Questions about a minibinder for UPF0102 protein CC_0143

The target is UPF0102 protein CC_0143.

Target sequence: MAAGVRQSRGTAARKVGRRAEVIAALWLMAKGYRILGFRLATPLGEIDLLAQRGKVLAVVEVKQRTTIEDALDAVKPTQRERLRRAATHLAAHRAGLRDLLVRLDLIAMAPGRPPRHLPDAWGGA
Starting binder, the first parent: PPRSRREKMAAFAREMLKIDERFGPSPLAADADPDDPEYLEAMRERHEAFEDAYERVMDGDDDA

Co-folded model of the target and the binder:
Amino acid sequence: MAAGVRQSRGTAARKVGRRAEVIAALWLMAKGYRILGFRLATPLGEIDLLAQRGKVLAVVEVKQRTTIEDALDAVKPTQRERLRRAATHLAAHRAGLRDLLVRLDLIAMAPGRPPRHLPDAWGGA
Amino acid sequence: PPRSRREKMAAFAREMLKIDERFGPSPLAADADPDDPEYLEAMRERHEAFEDAYERVMDGDDDA
């Protein structure tokens, strides 16, 4: 039976995904972003990272994929819309964030390569 | 000597992990009304924890 494996796999998968998101956060901080949230569960979905630089509120999705094309494809249009709505709603309830421009970003990661940060990865779509 | 920017960032990453463990994968998110006061308060608390950690870690060593 896979019960013990499922428990162990679930814990390991959480740690692996969280490790990638931490590395992505460090990358953003090196670029001057302030991290405002990490693994935020919202009614509209989970936001991997929420970060600010200047007037931009970046909703950042982190994907571990071999190619940029696969990383882009991993975030579907309906998910993109939900994430923008989630971030906009969170911003509306924080006075310091209300006037920021919500931007949906991708950080693509592959073993042995530095993170690739794609601001506005889907061009508003 | 004061901590480098790199060392501060690593320390902040540890704080991020502590905050994530403290709040967990939010039990309020799956079917919560986004205007539910309990959800909004939980988000406020999480956000404030990030602000406090940032101030303590990224800004705090400059007091020397």

Every structure and every effect below is computed, not measured: each effect rests on how a structure prediction model scores the interface.

Q: Begin in the binder's loop between its two helices. P34 rests against the target's P43 and H89. What happens with P34I, which trades a rigid ring for a flexible, greasy branched chain?

A: The candidate ranks far worse, and the parent stays as it is. The model no longer places the binder with any confidence, so there are no new contacts to read. Both side chains are nonpolar, and the old contacts alone don't explain so large a predicted loss.

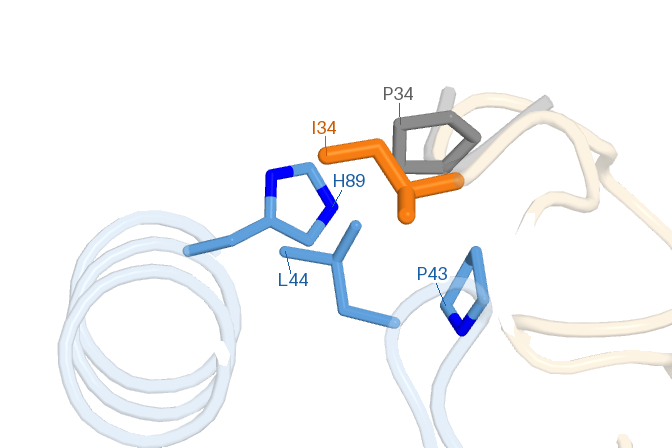
Close-up of P34I in the binder loop, with target residues P43, L44 and H89 in blue, the old side chain in gray and the new one in orange. Throughout, dashed lines are the polar contacts of just the one model drawn; the text goes by what most predictions agree on, which may be fewer bonds.

Q: Now take two substitutions together, R5V and R44Y. On helix 1, the binder's R5 only grazes the target's M29. On helix 2, its R44 sits close to the target's R94, positive beside positive. What does removing both arginines do?

A: It is expected to hurt badly, and the parent is kept. The binding pose becomes uncertain. Relieving the like charges at R94 looks sensible on paper, yet it brings no predicted gain here. With both changes made at once, neither can be singled out.

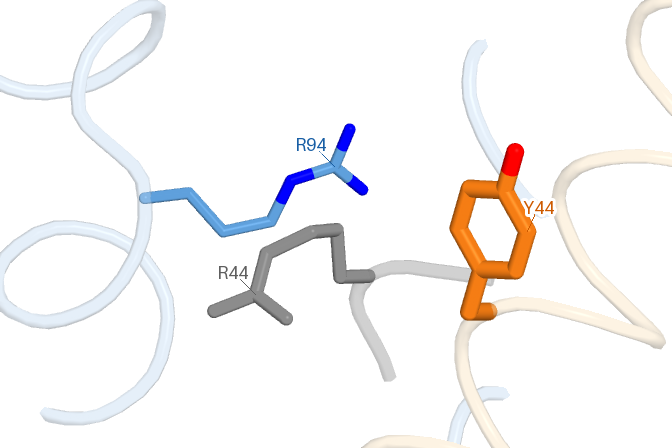
Close-up of R44Y on binder helix 2, with the target's R94.

Q: On helix 1, the binder's L17 lies against the target's R18 and V22, and E21 forms a salt bridge with that same R18. How does the candidate with L17G and E21R compare?

A: It ranks far worse, so neither substitution is carried forward. The model finds no pose it trusts. Probably the pair strips away a greasy contact and sets a positive charge facing the positive R18, though the two effects can't be separated.

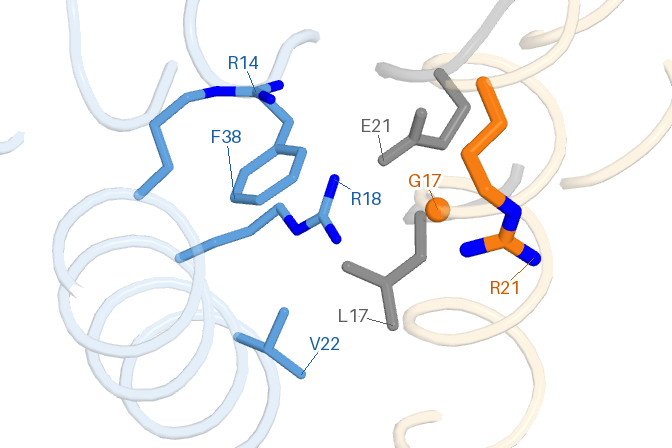
Close-up of L17G and E21R, the variant laid onto the parent's pose, with target residues R14, R18, V22 and F38.

Q: Back in the loop, the binder's A32 makes only slight contact with the target's P43. Does A32E, a longer and negatively charged side chain, find something to do there?

A: The candidate ranks worse, and the parent remains. E32 still makes only slight contact with P43, while the neighbouring P34 loses its hold on the target's H89. That lost contact may account for the predicted loss, since the new charge gains no partner.

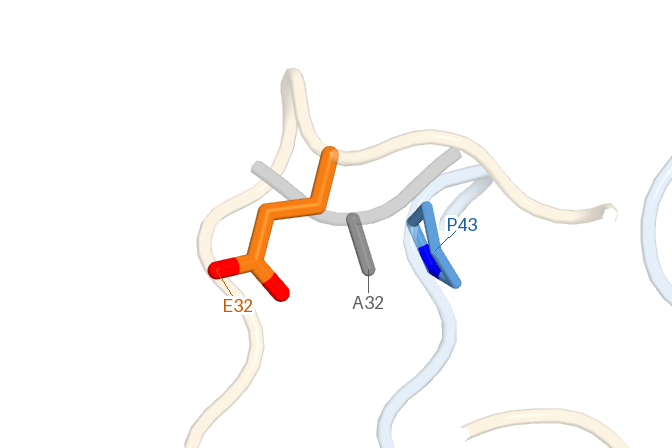
Close-up of A32E in the binder loop, with the target's P43.

Q: L40, on the binder's helix 2, leans on the target's H93. What if it becomes charged, as L40E?

A: This is predicted to impair binding, and L40 stays. E40 still rests on H93, but elsewhere the binder's E51 loses its salt bridge with the target's R94. The missing charge pair is a likely part of the cost.

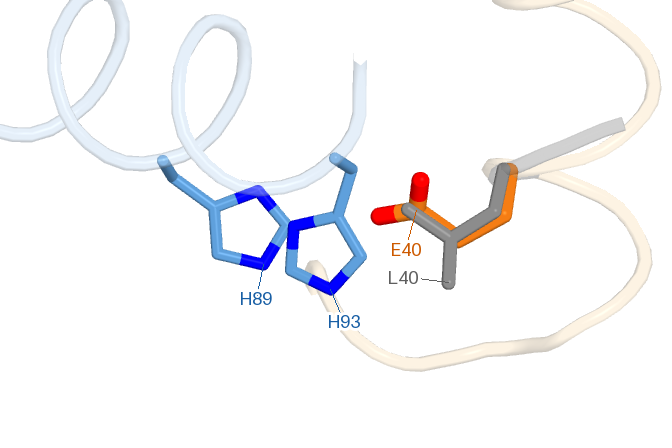
Close-up of L40E on binder helix 2, with target residues H89 and H93.

Q: The next candidate joins D20E to the A32E already seen alone. D20, on helix 1, pairs with the target's R18 and R39 and also touches F38; A32 only skims P43. Glutamate keeps the negative charge of aspartate but is longer. Does the pair hold up?

A: It ranks far worse, and the parent is unchanged. The predicted placement is no longer reliable. A32E alone already carried a predicted loss, so this result doesn't show what D20E does by itself, and the contacts don't settle it.

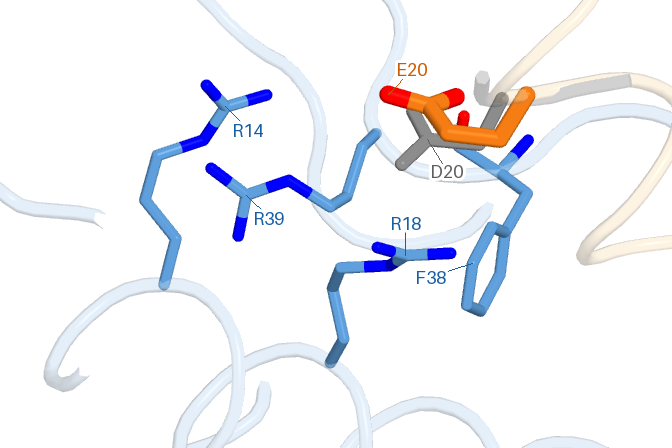
Close-up of D20E on binder helix 1, with target residues R14, R18, F38 and R39.

Q: Consider A32E once more, this time beside E21D. The binder's E21 holds a salt bridge with the target's R18, and aspartate is the shorter acid. What does this combination do?

A: It ranks better, and both substitutions enter the new parent. D21 keeps the salt bridge with R18, and E32 still only skims P43. A32E alone was a predicted loss, so the gain depends on E21D or on the two together; the listed contacts, hardly changed, don't say why.

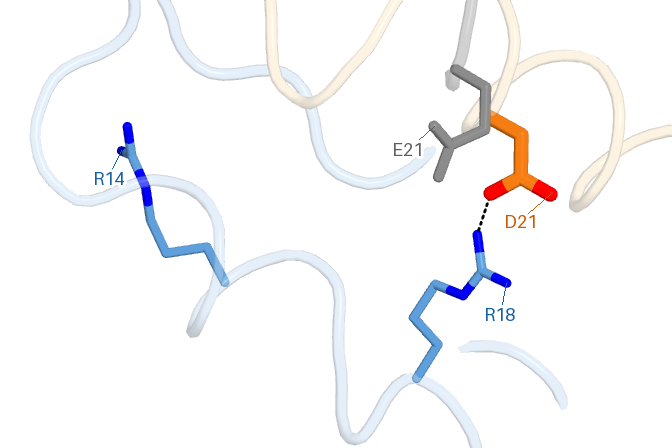
Close-up of E21D on binder helix 1, with target residues R14 and R18.

Q: M16 faces the target from the middle of helix 1, lying against A25 and F38. How does M16E, a charged side chain in that greasy spot, fare?

A: The predicted loss is large, and M16 is kept. Confidence in the pose disappears. The likely reason is polarity: A25 and F38 offer a carboxylate nothing to pair with.

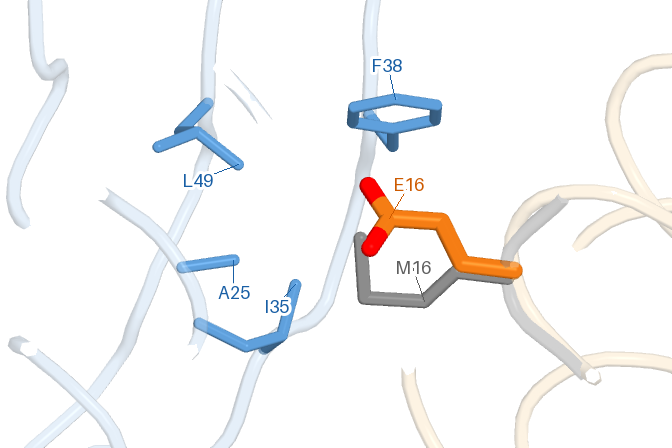
Close-up of M16E, the variant laid onto the parent's pose, with target residues A25, I35, F38 and L49.

Q: Two substitutions again, one on each helix: A13E and Y54L. The binder's A13 is a small residue against the target's L26, and Y54 lies along R34. What should we expect?

A: The candidate ranks far worse, and the parent carries on without either change. No dependable pose comes back. A bulky charge against L26 is a plausible problem, but Y54L came with it, so the blame can't be assigned.

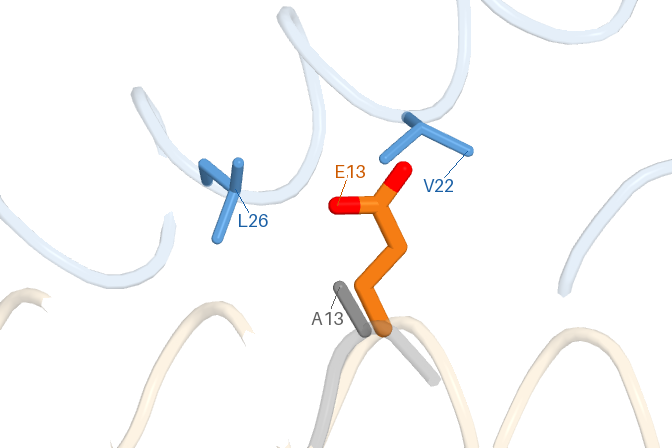
Close-up of A13E, the variant laid onto the parent's pose, with target residues V22 and L26.

Q: D35, in the binder's loop, makes a hydrogen bond to the target's H89. Would a greasy side chain serve as well, through D35L?

A: It is expected to hurt severely, so D35 stays. L35 merely brushes H89 and H93. Elsewhere the binder's R46 gains a hydrogen bond to the backbone of F38, which evidently doesn't compensate. Leucine can't make the hydrogen bond that aspartate made, and that probably matters.

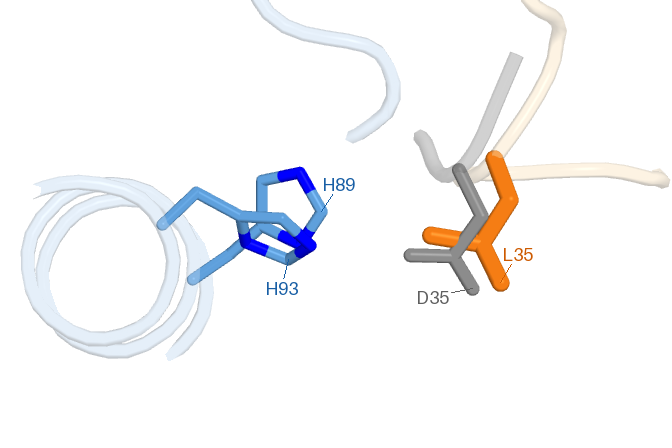
Close-up of D35L in the binder loop, with target residues H89 and H93.

Q: P34I returns, now on the parent that carries D21 and E32. P34 again touches the target's P43 and H89. Does the same substitution behave the same way?

A: No. This time it ranks better, and I34 joins the parent. It rests on L44 and H89, and its greasy side chain probably suits L44. Since the identical change was a large predicted loss in the starting design, the benefit depends on the surrounding sequence, in a way the contacts don't explain.

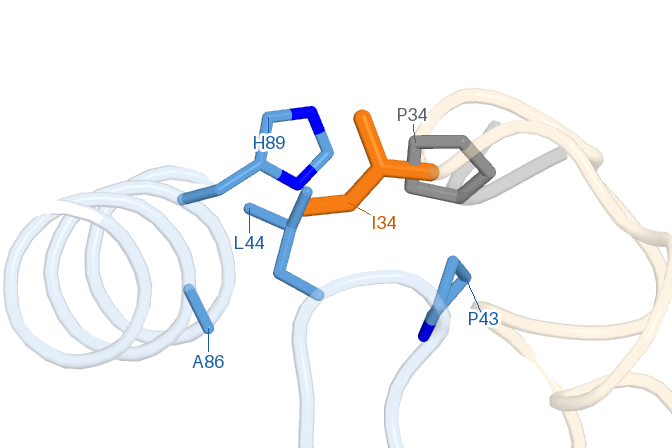
Close-up of P34I on the later parent, with target residues P43, L44, A86 and H89.

Q: D20E comes back too, paired with Y54F. In this parent the binder's D20 forms salt bridges with the target's R14, R18 and R39 and lies against F38 and R39, while Y54 lies along R34. What does the pair do?

A: It ranks far worse, and both positions stay as they were. The model can't settle on a pose. D20E keeps the charge and Y54F keeps the ring, so simple chemistry doesn't account for the size of the loss, and neither change can be blamed alone.

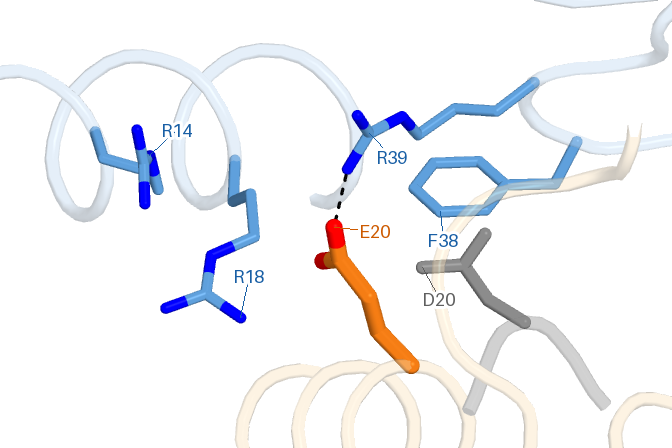
Close-up of D20E on the later parent, with target residues R14, R18, F38 and R39.

Q: At the start of the binder's loop, A29 barely reaches the target's T42 and P43. What does A29P bring?

A: A predicted gain, and P29 is carried forward. It now sits firmly on P43. Nearby, the binder's L28 settles on A41 and T42, and S26 hydrogen-bonds to the backbone of A41, while L40 lets go of H93. Proline stiffens a chain, which may help hold this loop against the target.

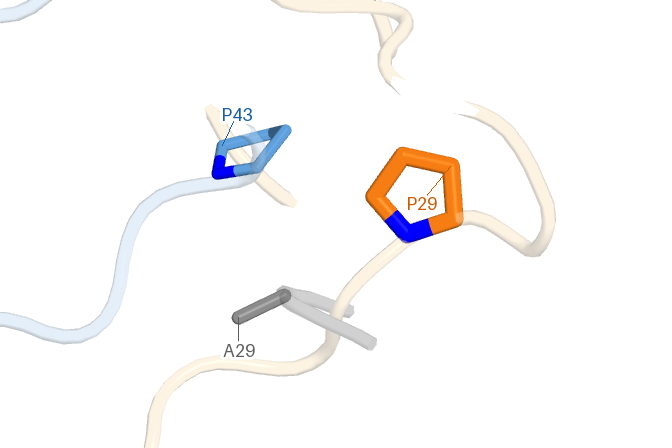
Close-up of A29P, the parent binder laid onto the new pose, with the target's P43.

Q: Next, D20I and R46Y. The binder's D20 pairs with the target's R18 and R39 and touches F38; R46, on helix 2, only grazes L40. What follows when D20 gives up its charge?

A: The candidate ranks far worse, and the parent is retained. Again the pose can't be trusted. Isoleucine can't form a salt bridge with the arginines, a likely source of trouble, although R46Y may contribute as well.

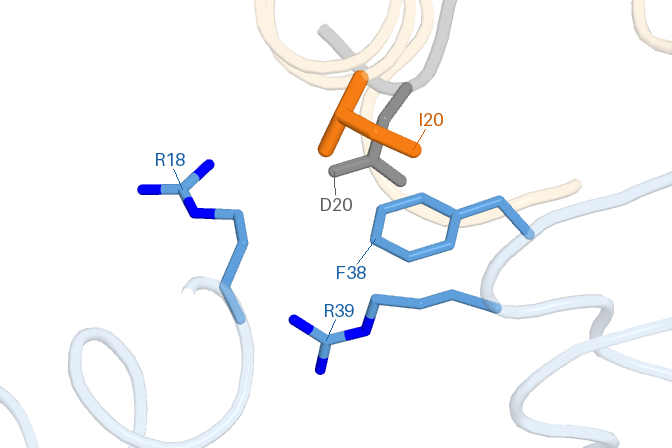
Close-up of D20I on binder helix 1, with target residues R18, F38 and R39.

Q: On helix 2, the binder's H47 touches the target's L36, R94 and L97 and hydrogen-bonds to R94, while Y54 lies along R34. What if both turn greasier, as H47L and Y54F?

A: The pair is predicted to improve binding, and both substitutions enter the parent. L47 rests on L40 and R94; F54 covers M29, R34 and I35. The binder's E51 now pairs with R94, D59 pairs with R34, and M58 reaches M29. In exchange, D20 no longer lies on R39, and S26 loses its contacts with A41. Greasy side chains probably suit this mixed surface, but the credit is shared.

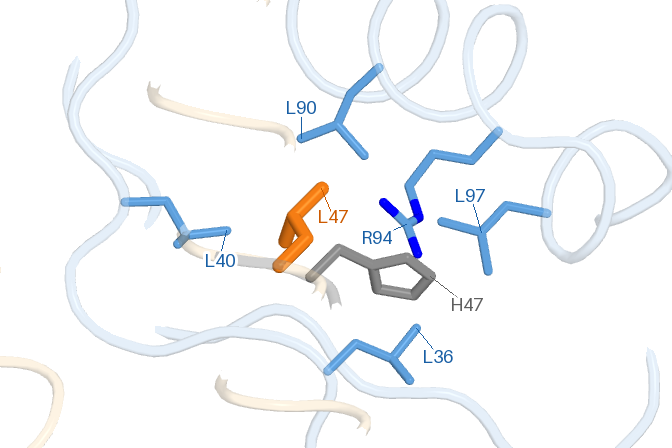
Close-up of H47L on binder helix 2, with target residues L36, L40, L90, R94 and L97.

Q: Two tyrosines now, E51Y and F54Y. The binder's E51 has its salt bridge with the target's R94, and F54 covers M29, R34 and I35. Do the new rings help?

A: They are expected to hurt, and by a wide margin, so E51 and F54 remain. Y51 lies on R34. Y54 also touches R34 and hydrogen-bonds to the backbone of Y33, but the contacts with M29 and I35 are gone. Losing the negative charge opposite R94 is a probable factor, though the two changes came together.

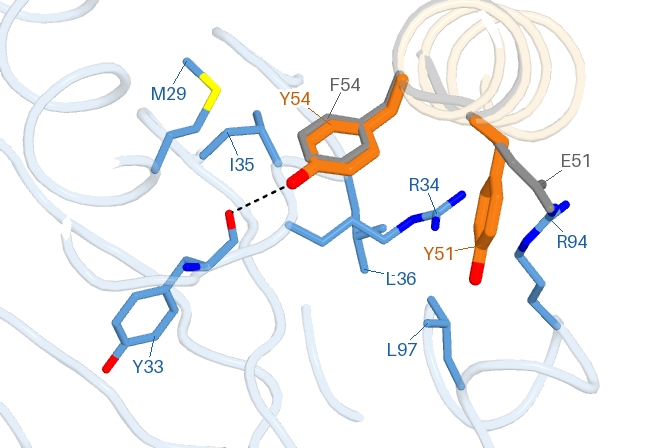
Close-up of F54Y and E51Y on binder helix 2, with target residues M29, Y33, R34, I35, L36, R94 and L97.

Q: Near the start of helix 1, the binder's M9 nestles against the target's L26, M29 and A30. Further along, D21 pairs with R18. How does the candidate with M9Q and D21R compare?

A: It ranks far worse, and the parent keeps both residues. The model loses its confident placement. A polar group among greasy neighbours and a positive charge facing R18 are both unpromising, and this test doesn't weigh one against the other.

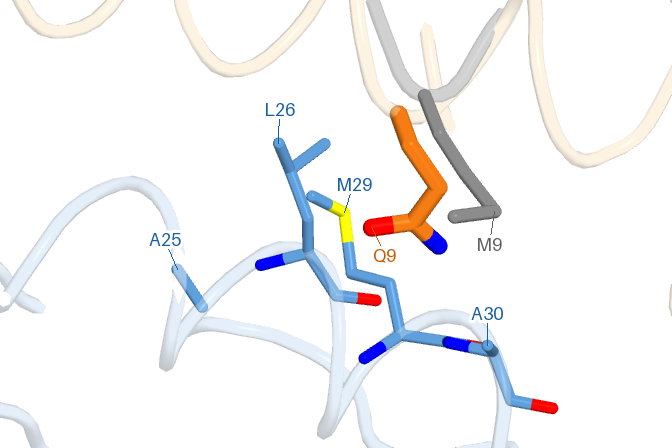
Close-up of M9Q, the variant laid onto the parent's pose, with target residues A25, L26, M29 and A30.

Q: At last D20E stands alone. In this parent the binder's D20 forms salt bridges with the target's R14, R18 and R39, touches F38, and hydrogen-bonds to R14 through its own backbone. What does the longer acid change?

A: Almost nothing: the candidate ranks level with the parent, and D20 is kept. E20 still pairs with R18 and R39 and lies on F38 and R39, but its links to R14 are gone. Keeping the negative charge probably keeps most of the value.

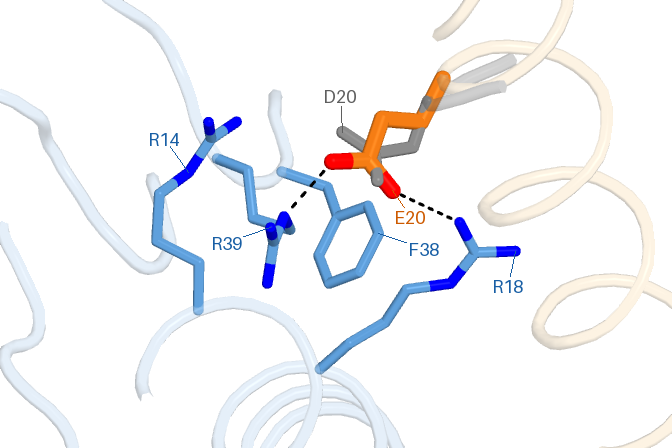
Close-up of D20E as a single substitution, with target residues R14, R18, F38 and R39.

Q: Toward the end of helix 2, the binder's D59 forms a salt bridge with the target's R34. What does D59Y cost or gain?

A: Neither, to any clear degree; it ranks about the same, and D59 stays. Y59 only grazes R34, and M58 loses its contact with M29, while D20 regains one with R39. The salt bridge at 59 is apparently not critical.

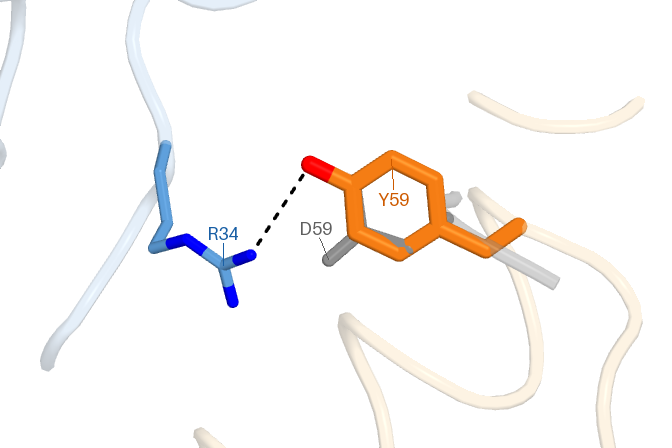
Close-up of D59Y near the end of binder helix 2, with the target's R34.

The best design overall is therefore the parent that took in H47L and Y54F. It carries E21D, A32E, P34I, A29P, H47L and Y54F, and ranks far better than the starting binder.

Final binder: PPRSRREKMAAFAREMLKIDDRFGPSPLPADEDIDDPEYLEAMRERLEAFEDAFERVMDGDDDA

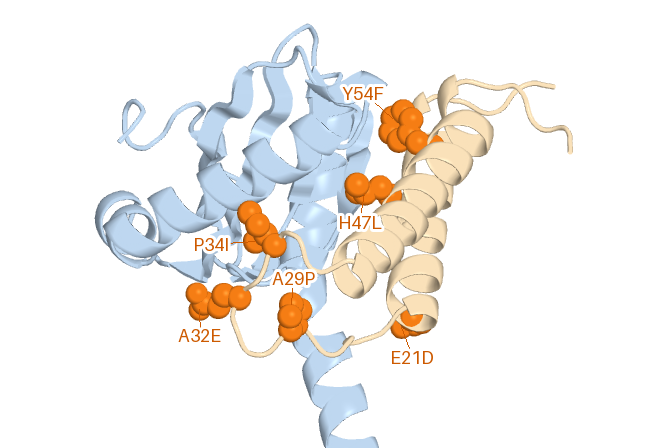
The whole final complex, target in pale blue and binder in pale orange, with the side chains that differ from the start shown as orange spheres.

What, then, does this target want from a binder? On helix 1, the predictions favor a greasy face: M9, F12, M16 and L17 cover a patch that includes L26, M29, I35 and F38 of the target. M16E alone gives a large predicted loss; the warnings about M9Q, A13E and L17G are weaker, because each had a companion.

Beside that patch, the target's arginines call for acids. Position 20 accepts aspartate or glutamate in the final design, though D20E did poorly in two earlier pairs, and D20I fell far behind in another. Position 21 holds R18 with either acid, and both candidates with arginine there rank far worse, always in company. E51 answers R94, and its replacement by tyrosine, alongside F54Y, is also unfavorable. D59 pairs with R34 but appears replaceable.

In the loop, keep D35 for its hydrogen bond to H89. Proline at 29 and isoleucine at 34 suit the region around P43 and L44, but I34 helps only in the later parent. E32 needs the same caution: it ranks worse alone and better beside D21, and in the final model it pairs with the target's R82.

On helix 2, the predictions favor leucine at 47 and phenylalanine at 54 as a pair, with M43 and F50, never varied here, adding greasy contacts. L40 is better left uncharged. Above all, avoid putting charge into the greasy patch or positive charge opposite the arginines, and retest a substitution when its surroundings change.